Side-chain swaps in a minibinder against a Coemansia TPR-like protein

The target is a TPR-like protein from Coemansia.

Target sequence: MTDPSNKEENSAKGLAHKQAADAAFKEGDFMLAVKEYHTAVLHLRGLDSSPLSLAKVKGEKDVKEEDITEGQKLMSTIYSNMALCHMRLGRPARVTYWAKQALAVNPFNAKAKFRLVQGLVREGATIKAAALLDELEKAGPEDPAFAAERRNIEAMDRKADAKQRKELAGMFDRANKDAKEAEGTEETKDTEGNDAGRD

Starting minibinder: DLEELLSLLKDILSQADSAEEKKELLKQFMLMLDDWIEDEIEKGGNSEDAEEIKKKFKKRAIKELLKEIEESEARFSSDDDTDDD

The two are predicted to dock like this:
Amino acid sequence: MTDPSNKEENSAKGLAHKQAADAAFKEGDFMLAVKEYHTAVLHLRGLDSSPLSLAKVKGEKDVKEEDITEGQKLMSTIYSNMALCHMRLGRPARVTYWAKQALAVNPFNAKAKFRLVQGLVREGATIKAAALLDELEKAGPEDPAFAAERRNIEAMDRKADAKQRKELAGMFDRANKDAKEAEGTEETKDTEGNDAGRD
Amino acid sequence: DLEELLSLLKDILSQADSAEEKKELLKQFMLMLDDWIEDEIEKGGNSEDAEEIKKKFKKRAIKELLKEIEESEARFSSDDDTDDD
Repeated sequence: MTDPSNKEENSAKGLAHKQAADAAFKEGDFMLAVKEYHTAVLHLRGLDSSPLSLAKVKGEKDVKEEDITEGQKLMSTIYSNMALCHMRLGRPARVTYWAKQALAVNPFNAKAKFRLVQGLVREGATIKAAALLDELEKAGPEDPAFAAERRNIEAMDRKADAKQRKELAGMFDRANKDAKEAEGTEETKDTEGNDAGRD
Repeated sequence: DLEELLSLLKDILSQADSAEEKKELLKQFMLMLDDWIEDEIEKGGNSEDAEEIKKKFKKRAIKELLKEIEESEARFSSDDDTDDD
């Protein structure tokens, strides 16, 4: 149904907007970059009746890298670049979202997988991030960026452990203070509760 | 503009084959609108007006999504005993 000339025009517009987004990124205008990447996606989706941006690799069966179309590779690159823009904007949930979209379109996009690691780290999901980082380190050449994120994961785990110890100590202090207040007001209040959850 | 964005959304929704794909597409459009609104606010736009535009777009976009899903299910067959919603 789509006119072939419209398809070429949409392809040209999509690529032009991607180039504009890339230029905006280099200039540090990350909001403009994201805006232009969105526009590129809108034009490029009209080229493929397959669900490029919604294409989960069904069942994650034996999909091979050669099965990924050039359109899927391009869309995955754009989504991965959007994740990077959001990382610079300090929006970790958006980083994670767009990295997942990039992987759904092209599961072999190593940059997108690393963006997912970065987003998960910044969201505090360090267990998932470490597992994905392990996959990246096994699959390809060593990269100093992976080691840097490994250190970020370890630092966050140390902070989480320290905070947990601090919160546990604070719970003890509040319980003692509550006991003193109850003692000063009413001595025999039953403490029959199931509350002392540790998380 | 909004009418242009709605027209593009309608075209893309009509090309998607499943209700799940159509719903994900709408989610992506709403994220795009959020980014567009934040850009406008950064440039000195009125955040209250921007949120009103977003609400208007969301209402119209959901209406179009439901219309597309209904038309798709009618063509496929009405013998499906499972409600997608």

All structures and binding effects described here are computed predictions, not measurements.

Round 1 makes the binder swaps L31→K, E38→D and D39→N, and predicted affinity decreases. Originally, L31 packs against target R94, Y97 and W98, while E38 and D39 form salt bridges with target R91 and K35. The variant cannot be placed reliably, so burying a charge, shortening an acid and neutralizing another all remain possible causes.

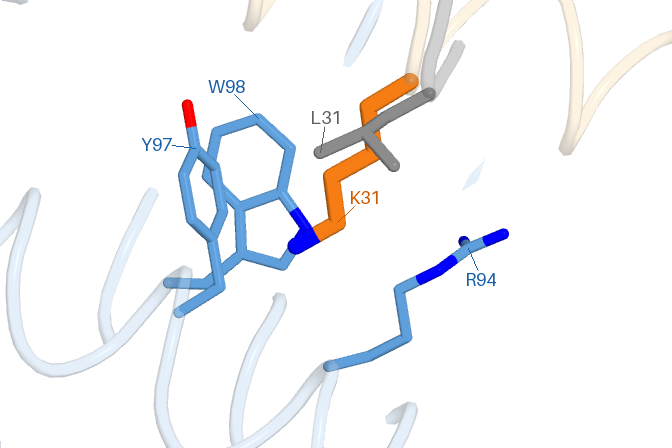
L31→K overlaid on the parent pose near target R94, Y97 and W98, with the old side chain gray, the new one orange and target residues blue. These views use one predicted model apiece and draw its polar contacts as dashes; the text goes by what most predictions agree on, which may be fewer bonds.

Round 2 combines F29→E, M32→D and E38→D, and computed binding goes down sharply. In the parent sequence, F29 and M32 lie against target L42, with M32 also touching target H38. Acids probably suit this nonpolar patch poorly, but the bound position is uncertain and no swap is isolated.

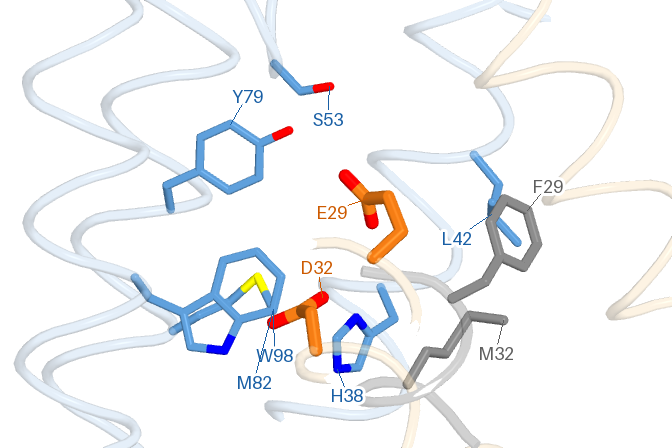
F29→E and M32→D overlaid on the parent pose near target H38, L42, Y79 and W98.

With E42→N in round 3, the binder is predicted to bind better. Both side chains only graze target M31, so the contacts do not explain the gain. N42 enters the parent sequence.

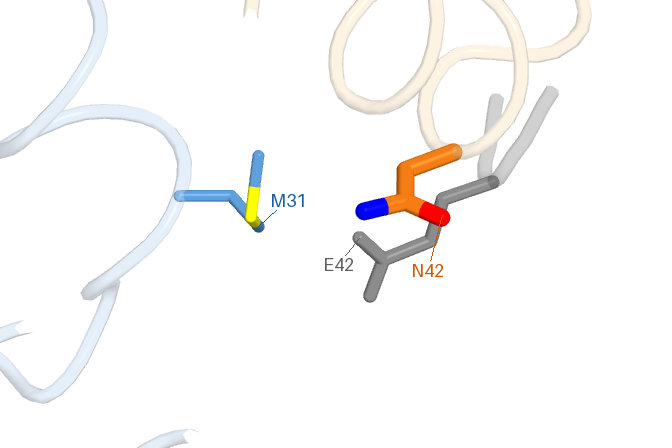
E42→N beside target M31.

Round 4 tries N42→Q, and predicted affinity is essentially unchanged. Glutamine makes the same marginal contact with target M31, suggesting that either neutral amide serves here. N42 stays.

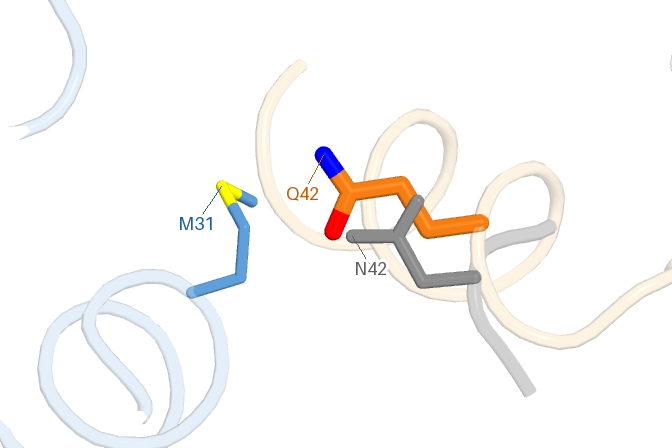
N42→Q beside target M31.

L31→Q, in round 5, is expected to give a much weaker binder. Glutamine still packs against target R94, Y97 and W98 and adds a hydrogen bond to R94, while binder I12 gains contact with target L42. However, binder D34 loses its salt bridge to R94, and binder D39 its packing on target K35. The aromatic site probably prefers a more hydrophobic partner than an amide.

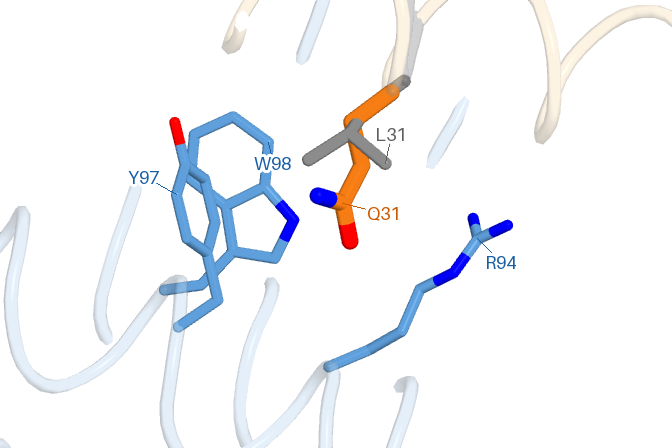
L31→Q among target R94, Y97 and W98.

Round 6 tests E38→K alone, and computed binding drops steeply. The parent glutamate pairs with target R91, whereas the lysine variant has no dependable bound model. Charge reversal likely turns that attraction into repulsion.

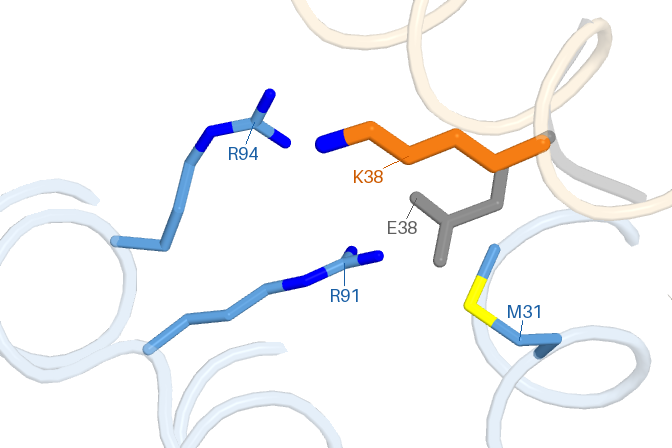
E38→K near target M31, R91 and R94.

In round 7, K43→Y brings a large decrease in predicted affinity. Binder K43 sits near the like charge of target K35, so removing its charge might seem helpful. Yet the tyrosine variant cannot be positioned with confidence, and the contacts leave the loss unexplained.

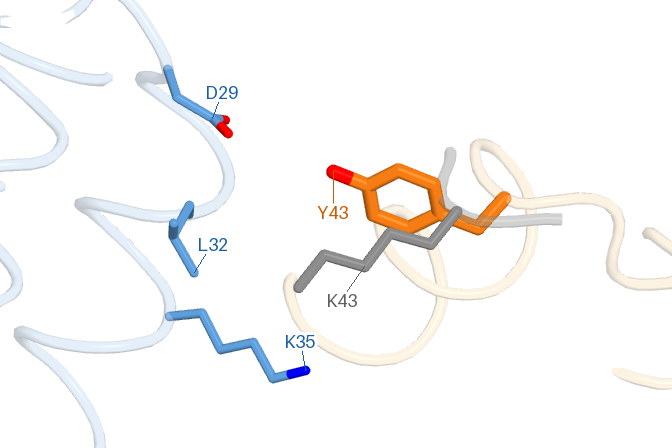
K43→Y near target D29, L32 and K35.

Round 8 introduces L5→D, L31→Y and E73→K, and the design is predicted to bind much better. Y31 keeps leucine's contacts with target R94, Y97 and W98, and its ring plausibly suits these flat groups better. On the first helix, D5 touches target L42 where L5 had no stable contact, and binder L8 gains target H43. Binder W36 loses its packing on target K35. Position 73, on the third helix, has no consistent target contact in either form. The gain cannot be assigned to one swap, and all three pass into the parent sequence.

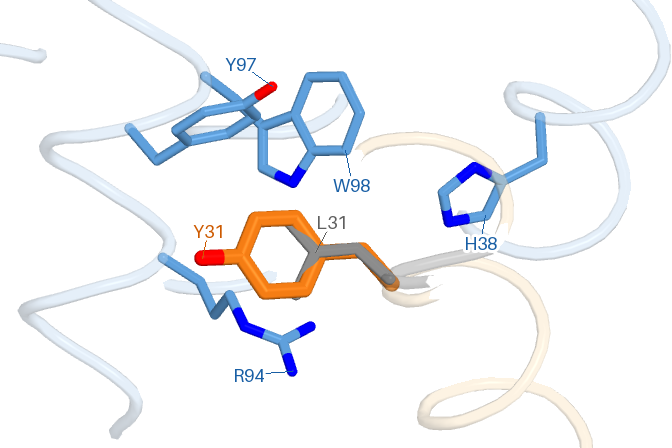
L31→Y among target H38, R94, Y97 and W98.

After Q28→R in round 9, computed binding goes far down. Q28 hydrogen-bonds to target R45, Y79 and Q101 and packs against Y97 and W98. Arginine gains a salt bridge to target D48 but gives up the R45 bond and the Y97 packing, and binder E24 loses its hydrogen bond to Q101. A longer, charged side chain appears to fit this polar network poorly.

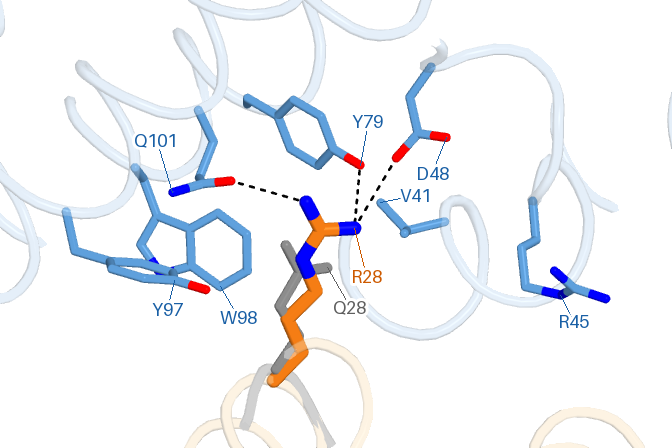
Q28→R among target R45, D48, Y79, Y97, W98 and Q101.

Round 10 trims the first helix with L8→A, and computed binding holds about level. Alanine retains target L42 but loses H43, which now hydrogen-bonds to binder E4. Binder Q28 trades its bond to target Y79 for one to Y97, and binder E24 loses its bond to Q101. Leucine's bulk seems dispensable, though the parent sequence keeps it.

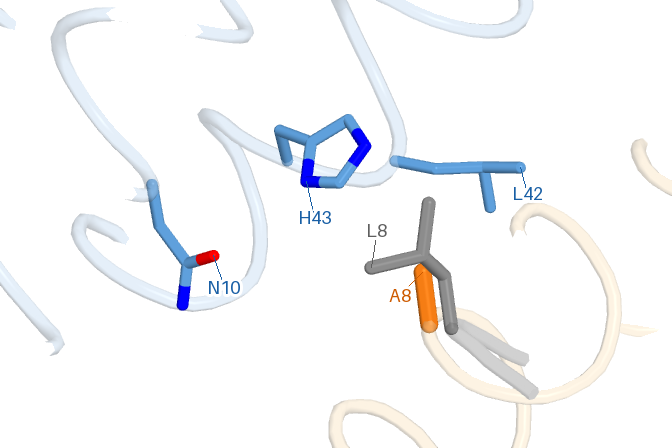
L8→A near target N10, L42 and H43.

Round 11 pairs W36→K with D39→L, and predicted affinity increases. W36 only brushes target K35, whereas K36 packs against it and hydrogen-bonds to target T39. L39 gives up aspartate's salt bridge to K35, but keeps the packing on target M31 and K35, adds L32, and removes a negative charge near target D29. Binder K43 also no longer lies close to K35. Better nonpolar coverage and less repulsion may explain the gain, although the swaps are not tested separately. Both are carried forward.

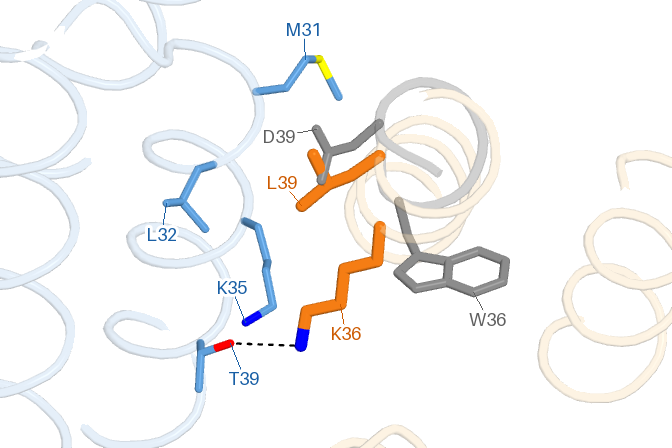
W36→K and D39→L beside target M31, L32, K35 and T39.

In round 12, D5→R and L8→R together yield what is expected to be a far weaker binder. Both arginines still touch target L42. R5 hydrogen-bonds to target T39 but approaches the positive K35, while R8 bonds to the backbone of target L42 and R45 and no longer packs on H43. Binder I12 and M32 lose L42, and binder D35 loses its hydrogen bond to target H38. The bulky cations may displace better contacts on an already basic surface.

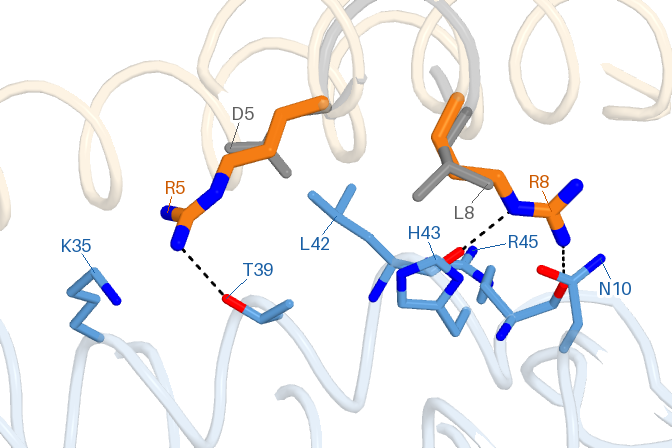
D5→R and L8→R near target K35, T39, L42, H43 and R45.

Round 13 applies E21→L, F29→M and E38→M, and the variant is predicted to bind much worse. L21 makes new contacts with target L52 and S53, but M29 lacks phenylalanine's hold on target L42, and M38 keeps target M31 without the R91 salt bridge. The binder's E4 salt bridge to target K13 also disappears, as does the packing of its L8 on H43 and its Q28 on Y79. These losses probably outweigh the new patch, with each swap's share unknown.

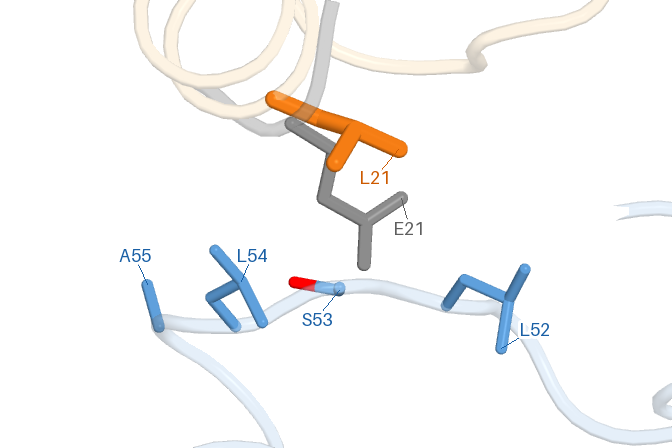
E21→L beside target L52, S53, L54 and A55.

With E24→R in round 14, predicted affinity decreases. Glutamate packs against and hydrogen-bonds to target Y97 and Q101. Arginine exchanges these contacts for a salt bridge to target D48, and binder Q28 loses touch with target Y79. As in round 9, reaching D48 does not appear to repay the disruption.

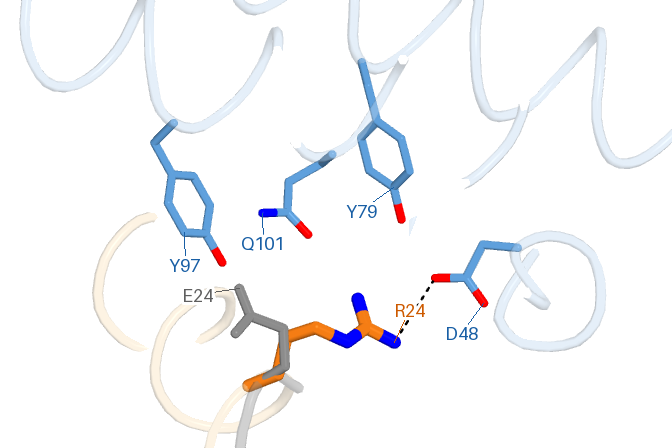
E24→R near target D48, Y79, Y97 and Q101.

Round 15 tests I12→E, and computed binding barely moves. Glutamate loses isoleucine's contact with target L42 but still packs on R45 and adds a salt bridge to it, so the changes may cancel. I12 is retained.

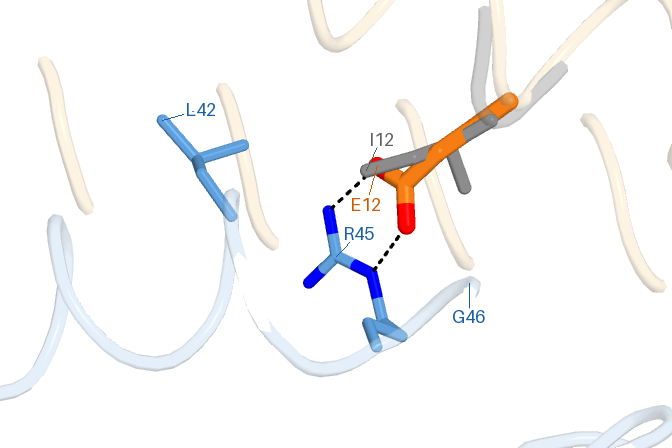
I12→E near target L42, R45 and G46.

The best design comes from round 11 and carries L5→D, L31→Y, W36→K, E38 unchanged, D39→L, E42→N and E73→K. It has a confidently modelled interface and is predicted to bind much better than the starting design.

Final minibinder: DLEEDLSLLKDILSQADSAEEKKELLKQFMYMLDDKIELEINKGGNSEDAEEIKKKFKKRAIKELLKEIEESKARFSSDDDTDDD

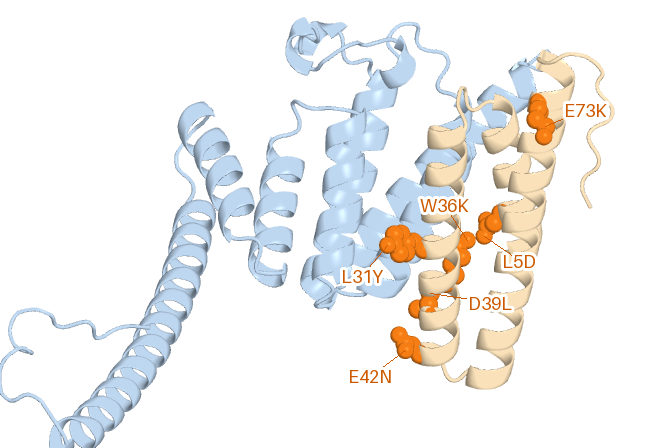
The final complex, with the target pale blue, the binder pale orange and side chains that differ from the start as orange spheres.

The predictions favor an interface carried mainly by the binder's second helix. Position 31 suits a large hydrophobic or aromatic side chain against target R94, Y97 and W98, with tyrosine in the best design. Binder E24 and Q28 supply hydrogen bonds around target Y79, Y97 and Q101. An acid at position 38, preferably glutamate, faces target R91, alongside the salt bridges of the untested binder D34 and D35 to R91 or R94. Nonpolar F29 and M32 appear best kept against target L42, and the binder's K36 and L39 are favored as a pair around target M31, L32, K35 and T39.

At the edges, the models prefer a neutral amide to glutamate at binder position 42 and tolerate alanine at 8 or glutamate at 12. They disfavor glutamine at 31, lysine at 38, tyrosine at 43, arginine at 24 or 28, and paired arginines at 5 and 8. A new salt bridge or hydrogen bond offers no predicted advantage here when it costs established contacts.